Substitutions in a minibinder against HypA

Target, the bacterial hydrogenase maturation factor HypA: MMHEYSITDSMLKEVLSQADEHGAKRVTRIKLLVGEAAGVVPECVQFYFDVMKQGTIAQDAKLEFERVGLRLRCPKCGAEFGSIDDMCDCNAGAEFVSGQEMVIESIEIEDGKR

Starting binder: NEDEDGRYKIYMYMRWIQEPGKPLRAIAFWIDERTEKAGRRIIFFGEEEVDEEFLELYEREYEEWLKRMKKLMKKLKKKKKKQ

A model of the two together, with the target as the first chain:
């Protein structure tokens, strides 16, 4: 079983939860930012989403992906870099800024009244 | 003008946080583009473990995210006035 299944399941559950809390009739669009180092294949997420969405208010939603490159930051000097090989000379380690995970960026909903 | 059927966006920020020796958790933020009401929560996938370092990360990331979203929404209001 792929971790994309678990990621997609938890993503959809949160989308549906937020849609419910906002009184949505339908979810029409879900935008995801996918880190290039997240180990997540968008096509796999799309495949699982298409199965899992059936029977939910997201069943007709369009899933959109935007790739995000890896960014690291030195906690001492604040410089950002795209790989450990490009690190500054501070030897203070590296903090992840982006690119390690998948993130929900937004959803588009229709409210329950016309 | 507004979308047909009352479409609008909920801006979100959700990420999963896995730390060694700790249960999987997530942080989730949202702001409704129409009402501008914002919220946040911690999501637990197992035992509900909350520690000071996690809370500090949660609060700091929310404040930074909310600041970015307020700027975005102000920019979008200017764009809608031009249309």
């Amino acid at each position: 079983m792929m971790h994309e299944y678990s990621i997609t399941d938890s993503m959809l559950k949160e989308v549906l939860s937020q849609a419910d809390e906002h009184g949505a009739k339908r979810v029409t669009r879900i935008k995801l930012l996918v880190g290039e180092a997240a180990g997540v294949v968008p096509e796999c997420v799309q495949f699982y989403f298409d199965v899992m969405k059936q029977g939910t208010i997201a069943q007709d939603a369009k899933l959109e992906f935007e790739r995000v490159g890896l960014r690291l930051r030195c906690p001492k000097c604040g410089a950002e870099f795209g790989s450990i090989d490009d690190m500054c000379d501070c030897n203070a380690g590296a903090e992840f800024v982006s690119g390690q995970e998948m993130v929900i960026e937004s959803i588009e909903i229709e409210d329950g009244k016309r | 003008n507004e979308d047909e059927d009352g479409r609008y966006k909920i801006y979100m920020y959700m990420r999963w946080i896995q730390e060694p020796g700790k249960p999987l958790r997530a942080i989730a933020f949202w702001i409704d583009e129409r009402t501008e009401k914002a919220g946040r929560r911690i999501i637990f996938f197992g035992e509900e473990e909350v520690d000071e370092e996690f809370l500090e990360l949660y609060e700091r990331e929310y404040e930074e995210w909310l600041k970015r979203m307020k700027k975005l929404m102000k920019k979008l209001k200017k764009k809608k006035k031009k249309q």

All structures and binding outcomes here are in silico predictions, not measurements.

Round 1. The starting binder, the first template, received D32H+R41Q. D32, on its second strand, lay against target H22. R41, on its third, formed salt bridges with target E14 and E21 and hydrogen-bonded to S17. In this binder, the pair reduced predicted binding. H32 only grazed H22, and Q41 made a hydrogen bond to E14. Losing a positive charge opposite an acidic helix was a likely cost, though either substitution could have contributed.

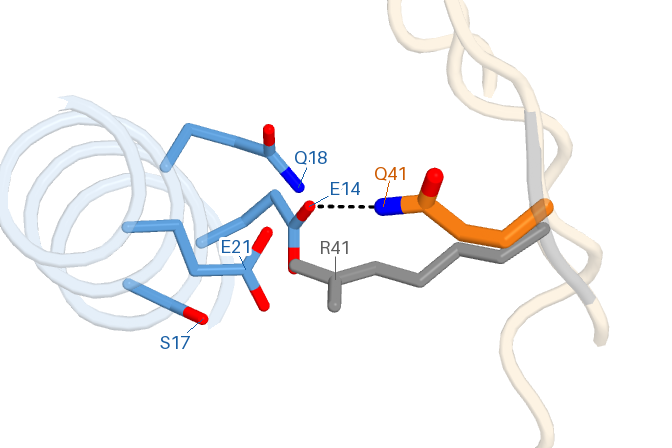
R41Q beside target E14, S17, Q18 and E21, with the old side chain gray, the new one orange and target residues blue. Each close-up shows one of several predicted models, with close polar atoms joined by dashes; the text follows the consensus of the predictions, so the two can differ.

Round 2. In M12Q+A28D, the binder's first-strand M12 had packed against target Q18, I104 and I107, while second-strand A28 had skimmed E14. The variant lost predicted affinity. Q12 kept the backbone hydrogen bond to target E105 but packed only on I104. D28 hydrogen-bonded to Q18 while bringing its charge close to E14. Poorer hydrophobic packing and repulsion between acids were both plausible causes.

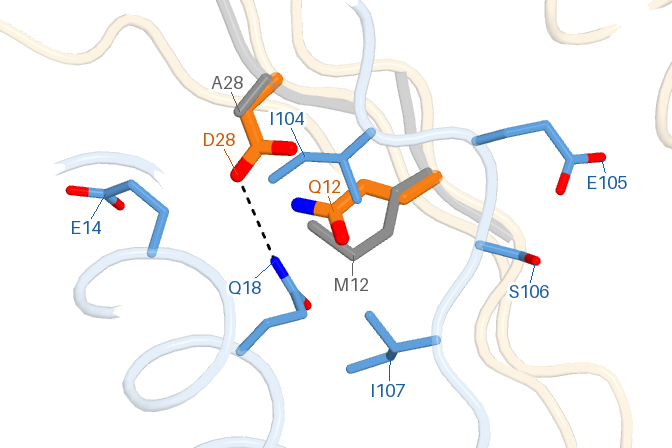
M12Q+A28D near target E14, Q18, I104 and I107.

Round 3. K9F+I42M replaced a first-strand lysine that brushed target I107 and E108, and a third-strand isoleucine with no lasting target contact. Placed in the template, the pair favorably shifted predicted binding and was carried forward. F9 packed on E108, while M42 stayed clear of the target. Nearby, binder Y11 settled against target S106, and binder Y13 gained a backbone hydrogen bond to I104. An aromatic ring may have steadied the pairing between binder and target strands, but its effect was not separated from that of M42.

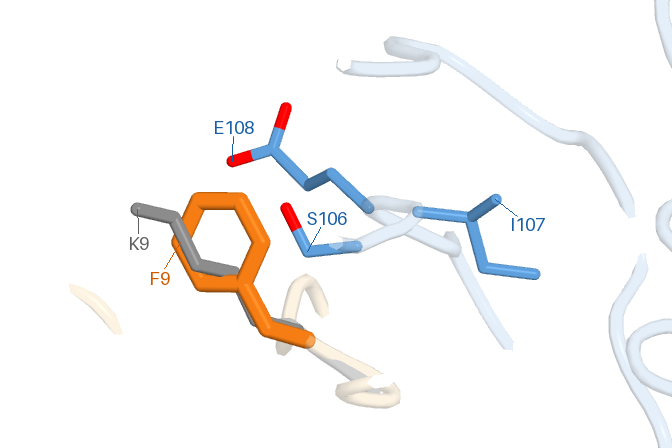
K9F beside target S106, I107 and E108.

Round 4. R7D+Y13L changed two first-strand residues. Binder R7 had packed on target E108 and E110, close to the like-charged R26, and Y13 had rested on V103. In this binder, the substitutions sharply reduced predicted binding. L13 kept the tyrosine's contacts, but D7 put a negative charge beside both glutamates, and binder Y11 left target S106. The charge reversal was the likelier cause.

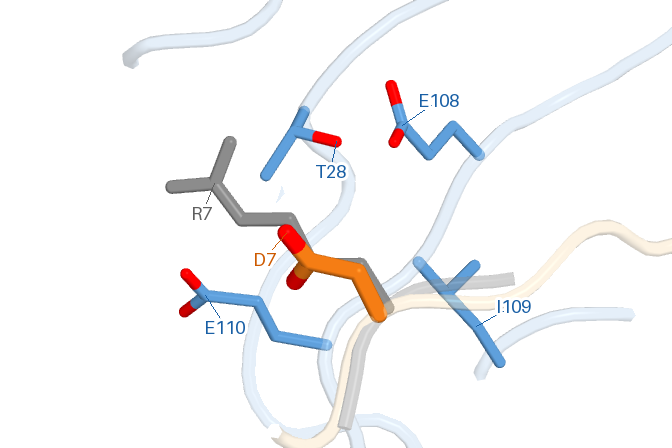
R7D near target T28, E108, I109 and E110.

Round 5. R7M+R15N removed two arginines from the binder's first strand: R7, beside target E108 and E110, and R15, which formed a salt bridge with E101. The variant lost modelled affinity. M7 packed on target T28, I109 and E110, whereas N15 hardly reached E101, M102 or V103. Some contacts with the target helix appeared, but the backbone hydrogen bonds from binder positions 12 and 13 were lost. New packing apparently could not replace the positive charges and strand pairing.

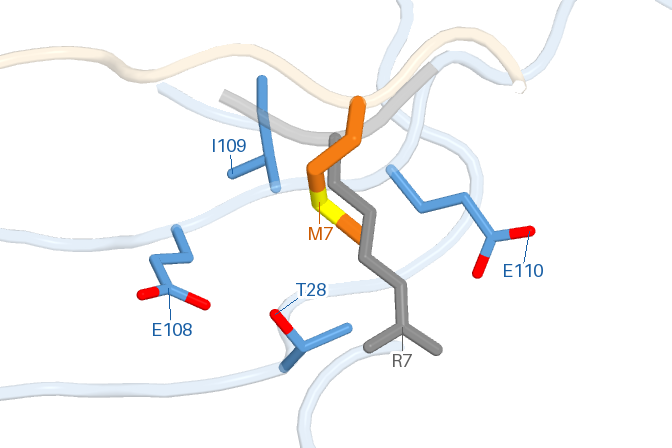
R7M near target T28, E108, I109 and E110.

Round 6. R7L+M14L put leucine in place of binder R7, which lay on target E108 and E110, and first-strand M14, which contacted S10, E14 and I104. In the template, the pair shifted predicted binding unfavorably. L7 touched only E110, L14 no longer reached S10, and binder Y13 lost its backbone bond to I104. The shorter, branched side chains probably covered these sites less well, and another charge facing the acidic strand was gone.

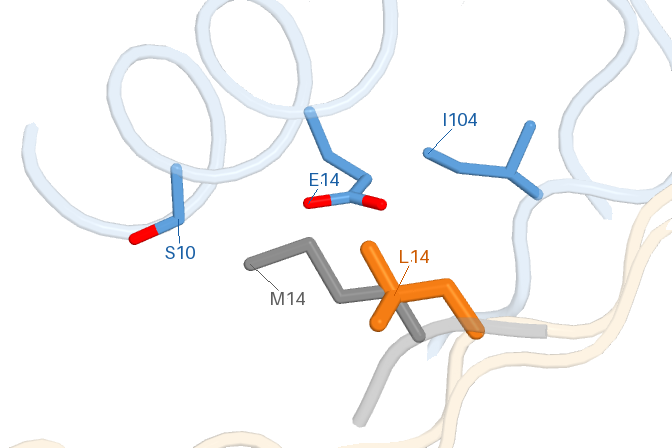
M14L among target S10, E14 and I104.

Round 7. E2L+D3N altered the binder's N-terminal loop, where neither residue had a persistent target contact. In this binder, the pair boosted predicted binding, and the variant became the template. L2 and N3 also stayed off the target, but binder R7 gained a salt bridge to target E108, and binder M14 a backbone hydrogen bond to I104. Removing two negative charges may have eased long-range repulsion from the acidic target surface.

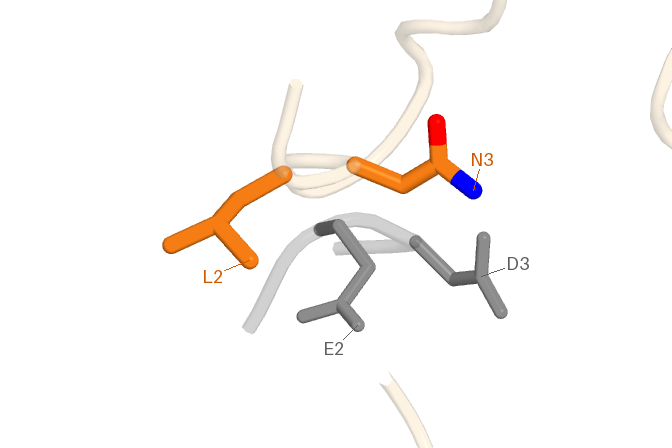
E2L+D3N, with the old binder laid onto the new pose and no target residue close enough to draw.

Round 8. The substitutions were R7L+I10M. Binder R7 now packed on target T28 and formed salt bridges with E108 and E110. First-strand I10 sat against H22, I107 and I109. The variant lost a great deal of predicted affinity. L7 retained only packing on E110. M10 traded I109 for Q18, while binder W30 came off target H22 and M14 lost its new backbone bond. Besides the missing salt bridges, a flexible methionine may have fitted between the target's helix and strand less well than isoleucine.

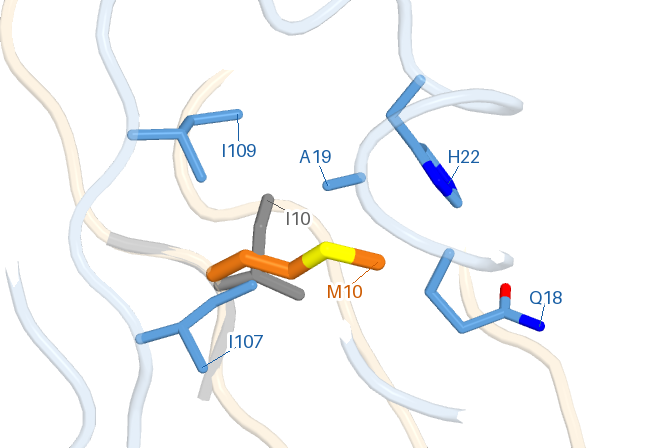
I10M among target Q18, H22, I107 and I109.

Round 9. N1D+R41E changed the binder's first residue, which had no regular target contact, and R41, which was paired with target E14. Introduced into the template, they shifted predicted binding very unfavorably. D1 remained away from the target, while E41 faced E14 with the same charge. Turning a salt bridge into a repulsion was the most direct explanation, although the extra N-terminal acid may have added to it.

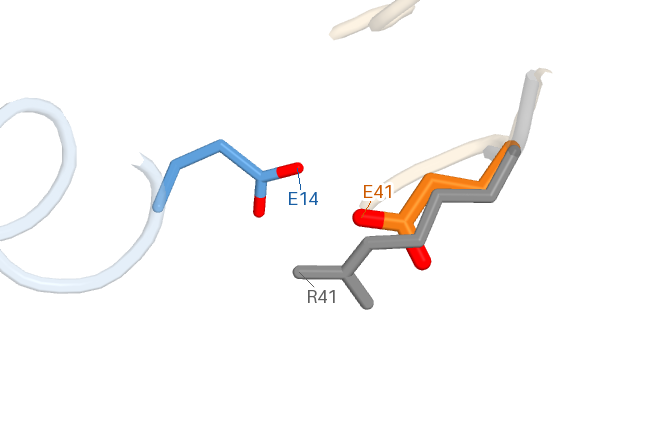
R41E opposite target E14.

Round 10. F9A+W16Y+F45M replaced three binder aromatics. F9 had packed on target E108, and loop residue F45 on S10. First-strand W16 had covered I7, S10, M11 and M102 and hydrogen-bonded to S10. In this binder, the combination greatly reduced predicted binding. A9 and M45 made only glancing contacts. Y16 still packed on I7 and S10 and bonded to the I7 backbone, but missed both methionines. Reduced packing probably mattered, though the loss could not be assigned to one site.

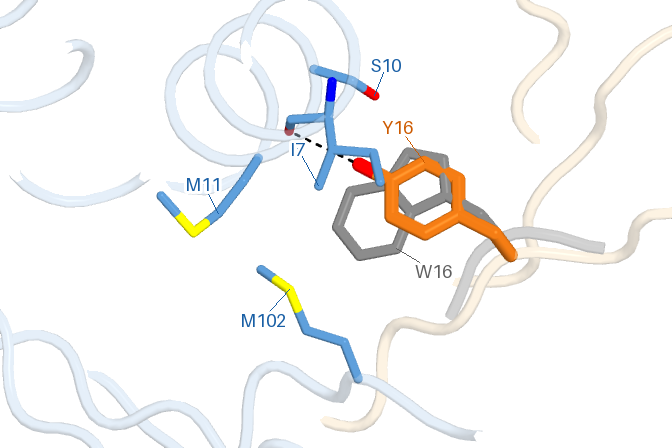
W16Y near target I7, S10, M11 and M102.

Round 11. A28T+R41P+I43L changed three binder residues facing target E14: A28 packed on it, R41 formed a salt bridge with it, and third-strand I43 brushed it. The variant's computed affinity fell steeply. T28 held no stable contact, P41 and L43 scarcely touched the target, and binder Y13 lost its backbone bond to I104. Beyond removing the charge, proline may have distorted the binder's sheet, since it lacks a backbone NH.

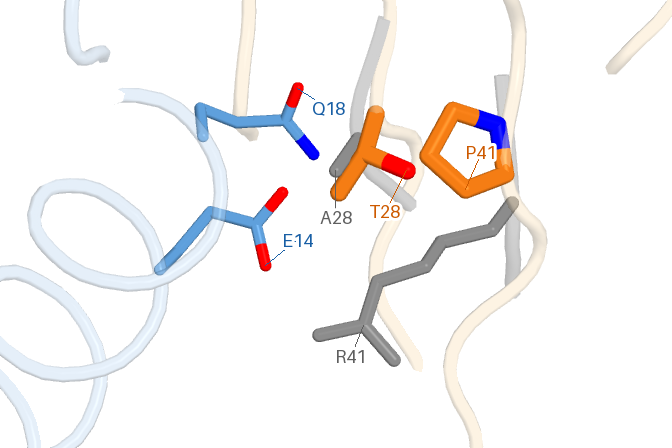
R41P+A28T near target E14 and Q18.

Round 12. In Y13H+E19T+K77R, only binder Y13 had engaged the target, packing on V103 and making a backbone bond to I104. Binder E19 lay in a loop and K77 in the helix. Placed in the template, the set favorably shifted predicted binding and was kept. H13 stayed on V103 without the backbone bond, and T19 and R77 made no sustained contact. Binder R15 gained packing on target V103, and W16 on I104, while A28 left E14. The smaller ring may have let its neighbors settle closer, or removing another acid may have helped.

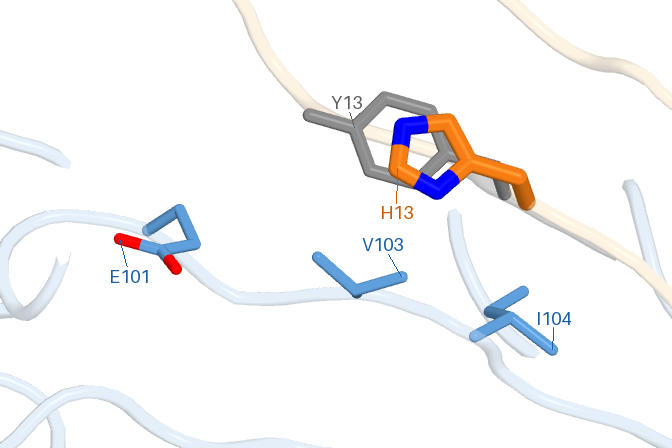
Y13H near target E101, V103 and I104.

Round 13. F9M+D32E replaced binder F9, which packed on target E108, and D32, which packed on H22. In this binder, the pair strongly reduced predicted binding. The complex could not be modelled reliably, so no new contacts could explain the result. It was consistent with a preference for the ring at position 9, but the longer acid at 32 could also have been responsible.

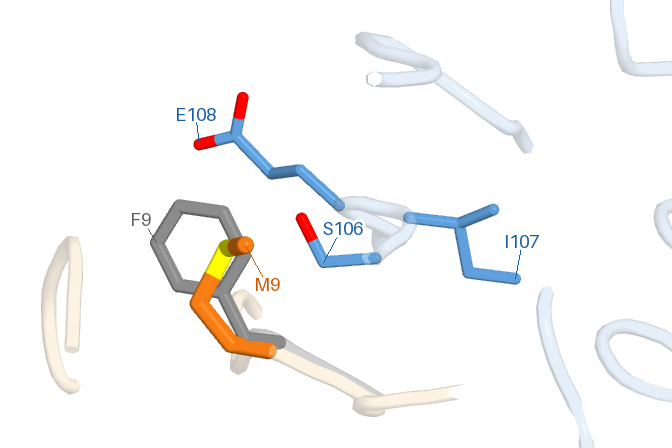
F9M near target S106, I107 and E108.

Round 14. Y11S+R41M changed the binder's first-strand Y11, which lightly touched target E105 and S106, and R41, the partner of target E14. The variant lost much predicted affinity. Its placement on the target was too uncertain to read contacts from. Methionine could not form the salt bridge, which fitted the earlier losses at position 41, and serine may also have supported the strand less well than tyrosine.

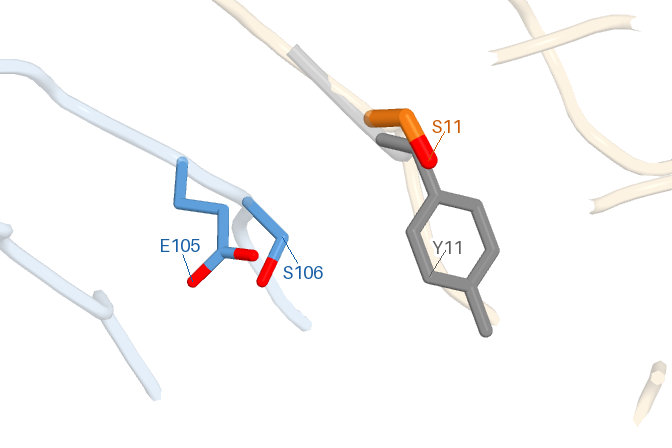
Y11S near target E105 and S106.

Round 15. The substitutions were Y8M+R15P+F45V. Binder Y8 had packed on target D111 and made a backbone bond to I109, R15 had lain on E101 and V103, and F45 on S10. In the template, the set shifted predicted binding very unfavorably. M8 kept the backbone bond and packed on I109, but P15 and V45 made only faint contact. Binder R7 lost its salt bridge to target E108, and binder W30 and R34 lost their contacts with H22. A proline in the pairing strand was a plausible source of such widespread change.

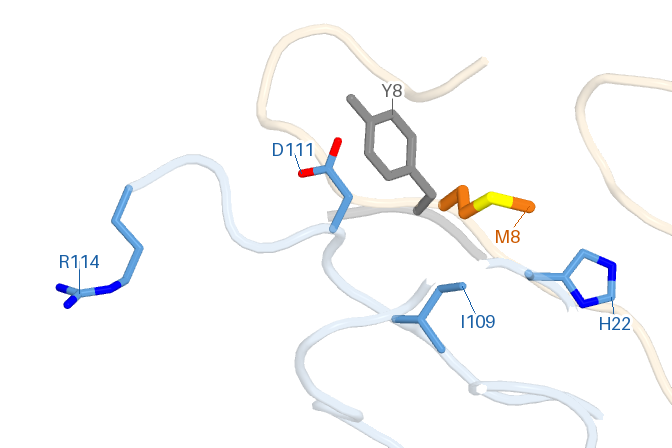
Y8M near target H22, I109, D111 and R114.

Round 16. E4P+W65F changed a residue in the binder's N-terminal loop and one in its helix, neither in steady contact with the target. In this binder, the pair did not appreciably alter predicted binding, and the template was retained. P4 and F65 also stayed off the target, although binder R15 lost its packing on target E101 and V103. Removing an acid was therefore not always accompanied by a gain.

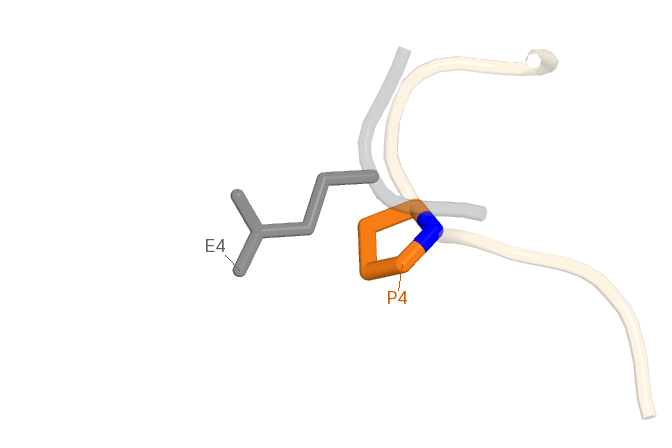
E4P, with no target residue close enough to draw.

The best design came from round 12. It carried E2L+D3N+K9F+Y13H+E19T+I42M+K77R, had a confidently modelled interface, and was predicted to bind far better than the starting binder.

Final binder: NLNEDGRYFIYMHMRWIQTPGKPLRAIAFWIDERTEKAGRRMIFFGEEEVDEEFLELYEREYEEWLKRMKKLMKKLRKKKKKQ

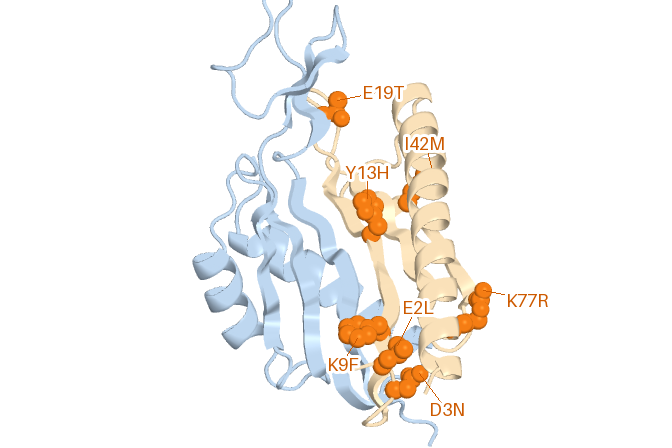
The final complex, with the target pale blue, the binder pale orange and side chains that differ from the start as orange spheres.

The predictions favored a binder whose first strand paired with the target strand from I104 to D111, through backbone bonds at binder positions 6, 8, 10, 12 and 14. Along it, they favored hydrophobic side chains reaching between the target's strand and helix: I10 against H22, I107 and I109, M12 against Q18, I104 and I107, M14 against E14 and I104, and the large W16 against S10, M11, M102 and I104. The best design also placed binder F9 on target E108, H13 on V103, W30 on Q18 and H22, D32 on H22, and F45 on S10.

Around this core, the predictions favored arginines facing the target's acids: binder R7 at E108 and E110, R41 at E14 and, less clearly, R15 near E101. Every variant replacing one of these fared worse, while binder R34, paired with target D111, went untested. Because substitutions always came in groups, each single-site preference remained an inference. Overall, the predictions favored a less acidic binder and argued against acids opposite target E14, E108 or E110, proline in the interface strands, and smaller side chains at binder positions 9, 16 and 45.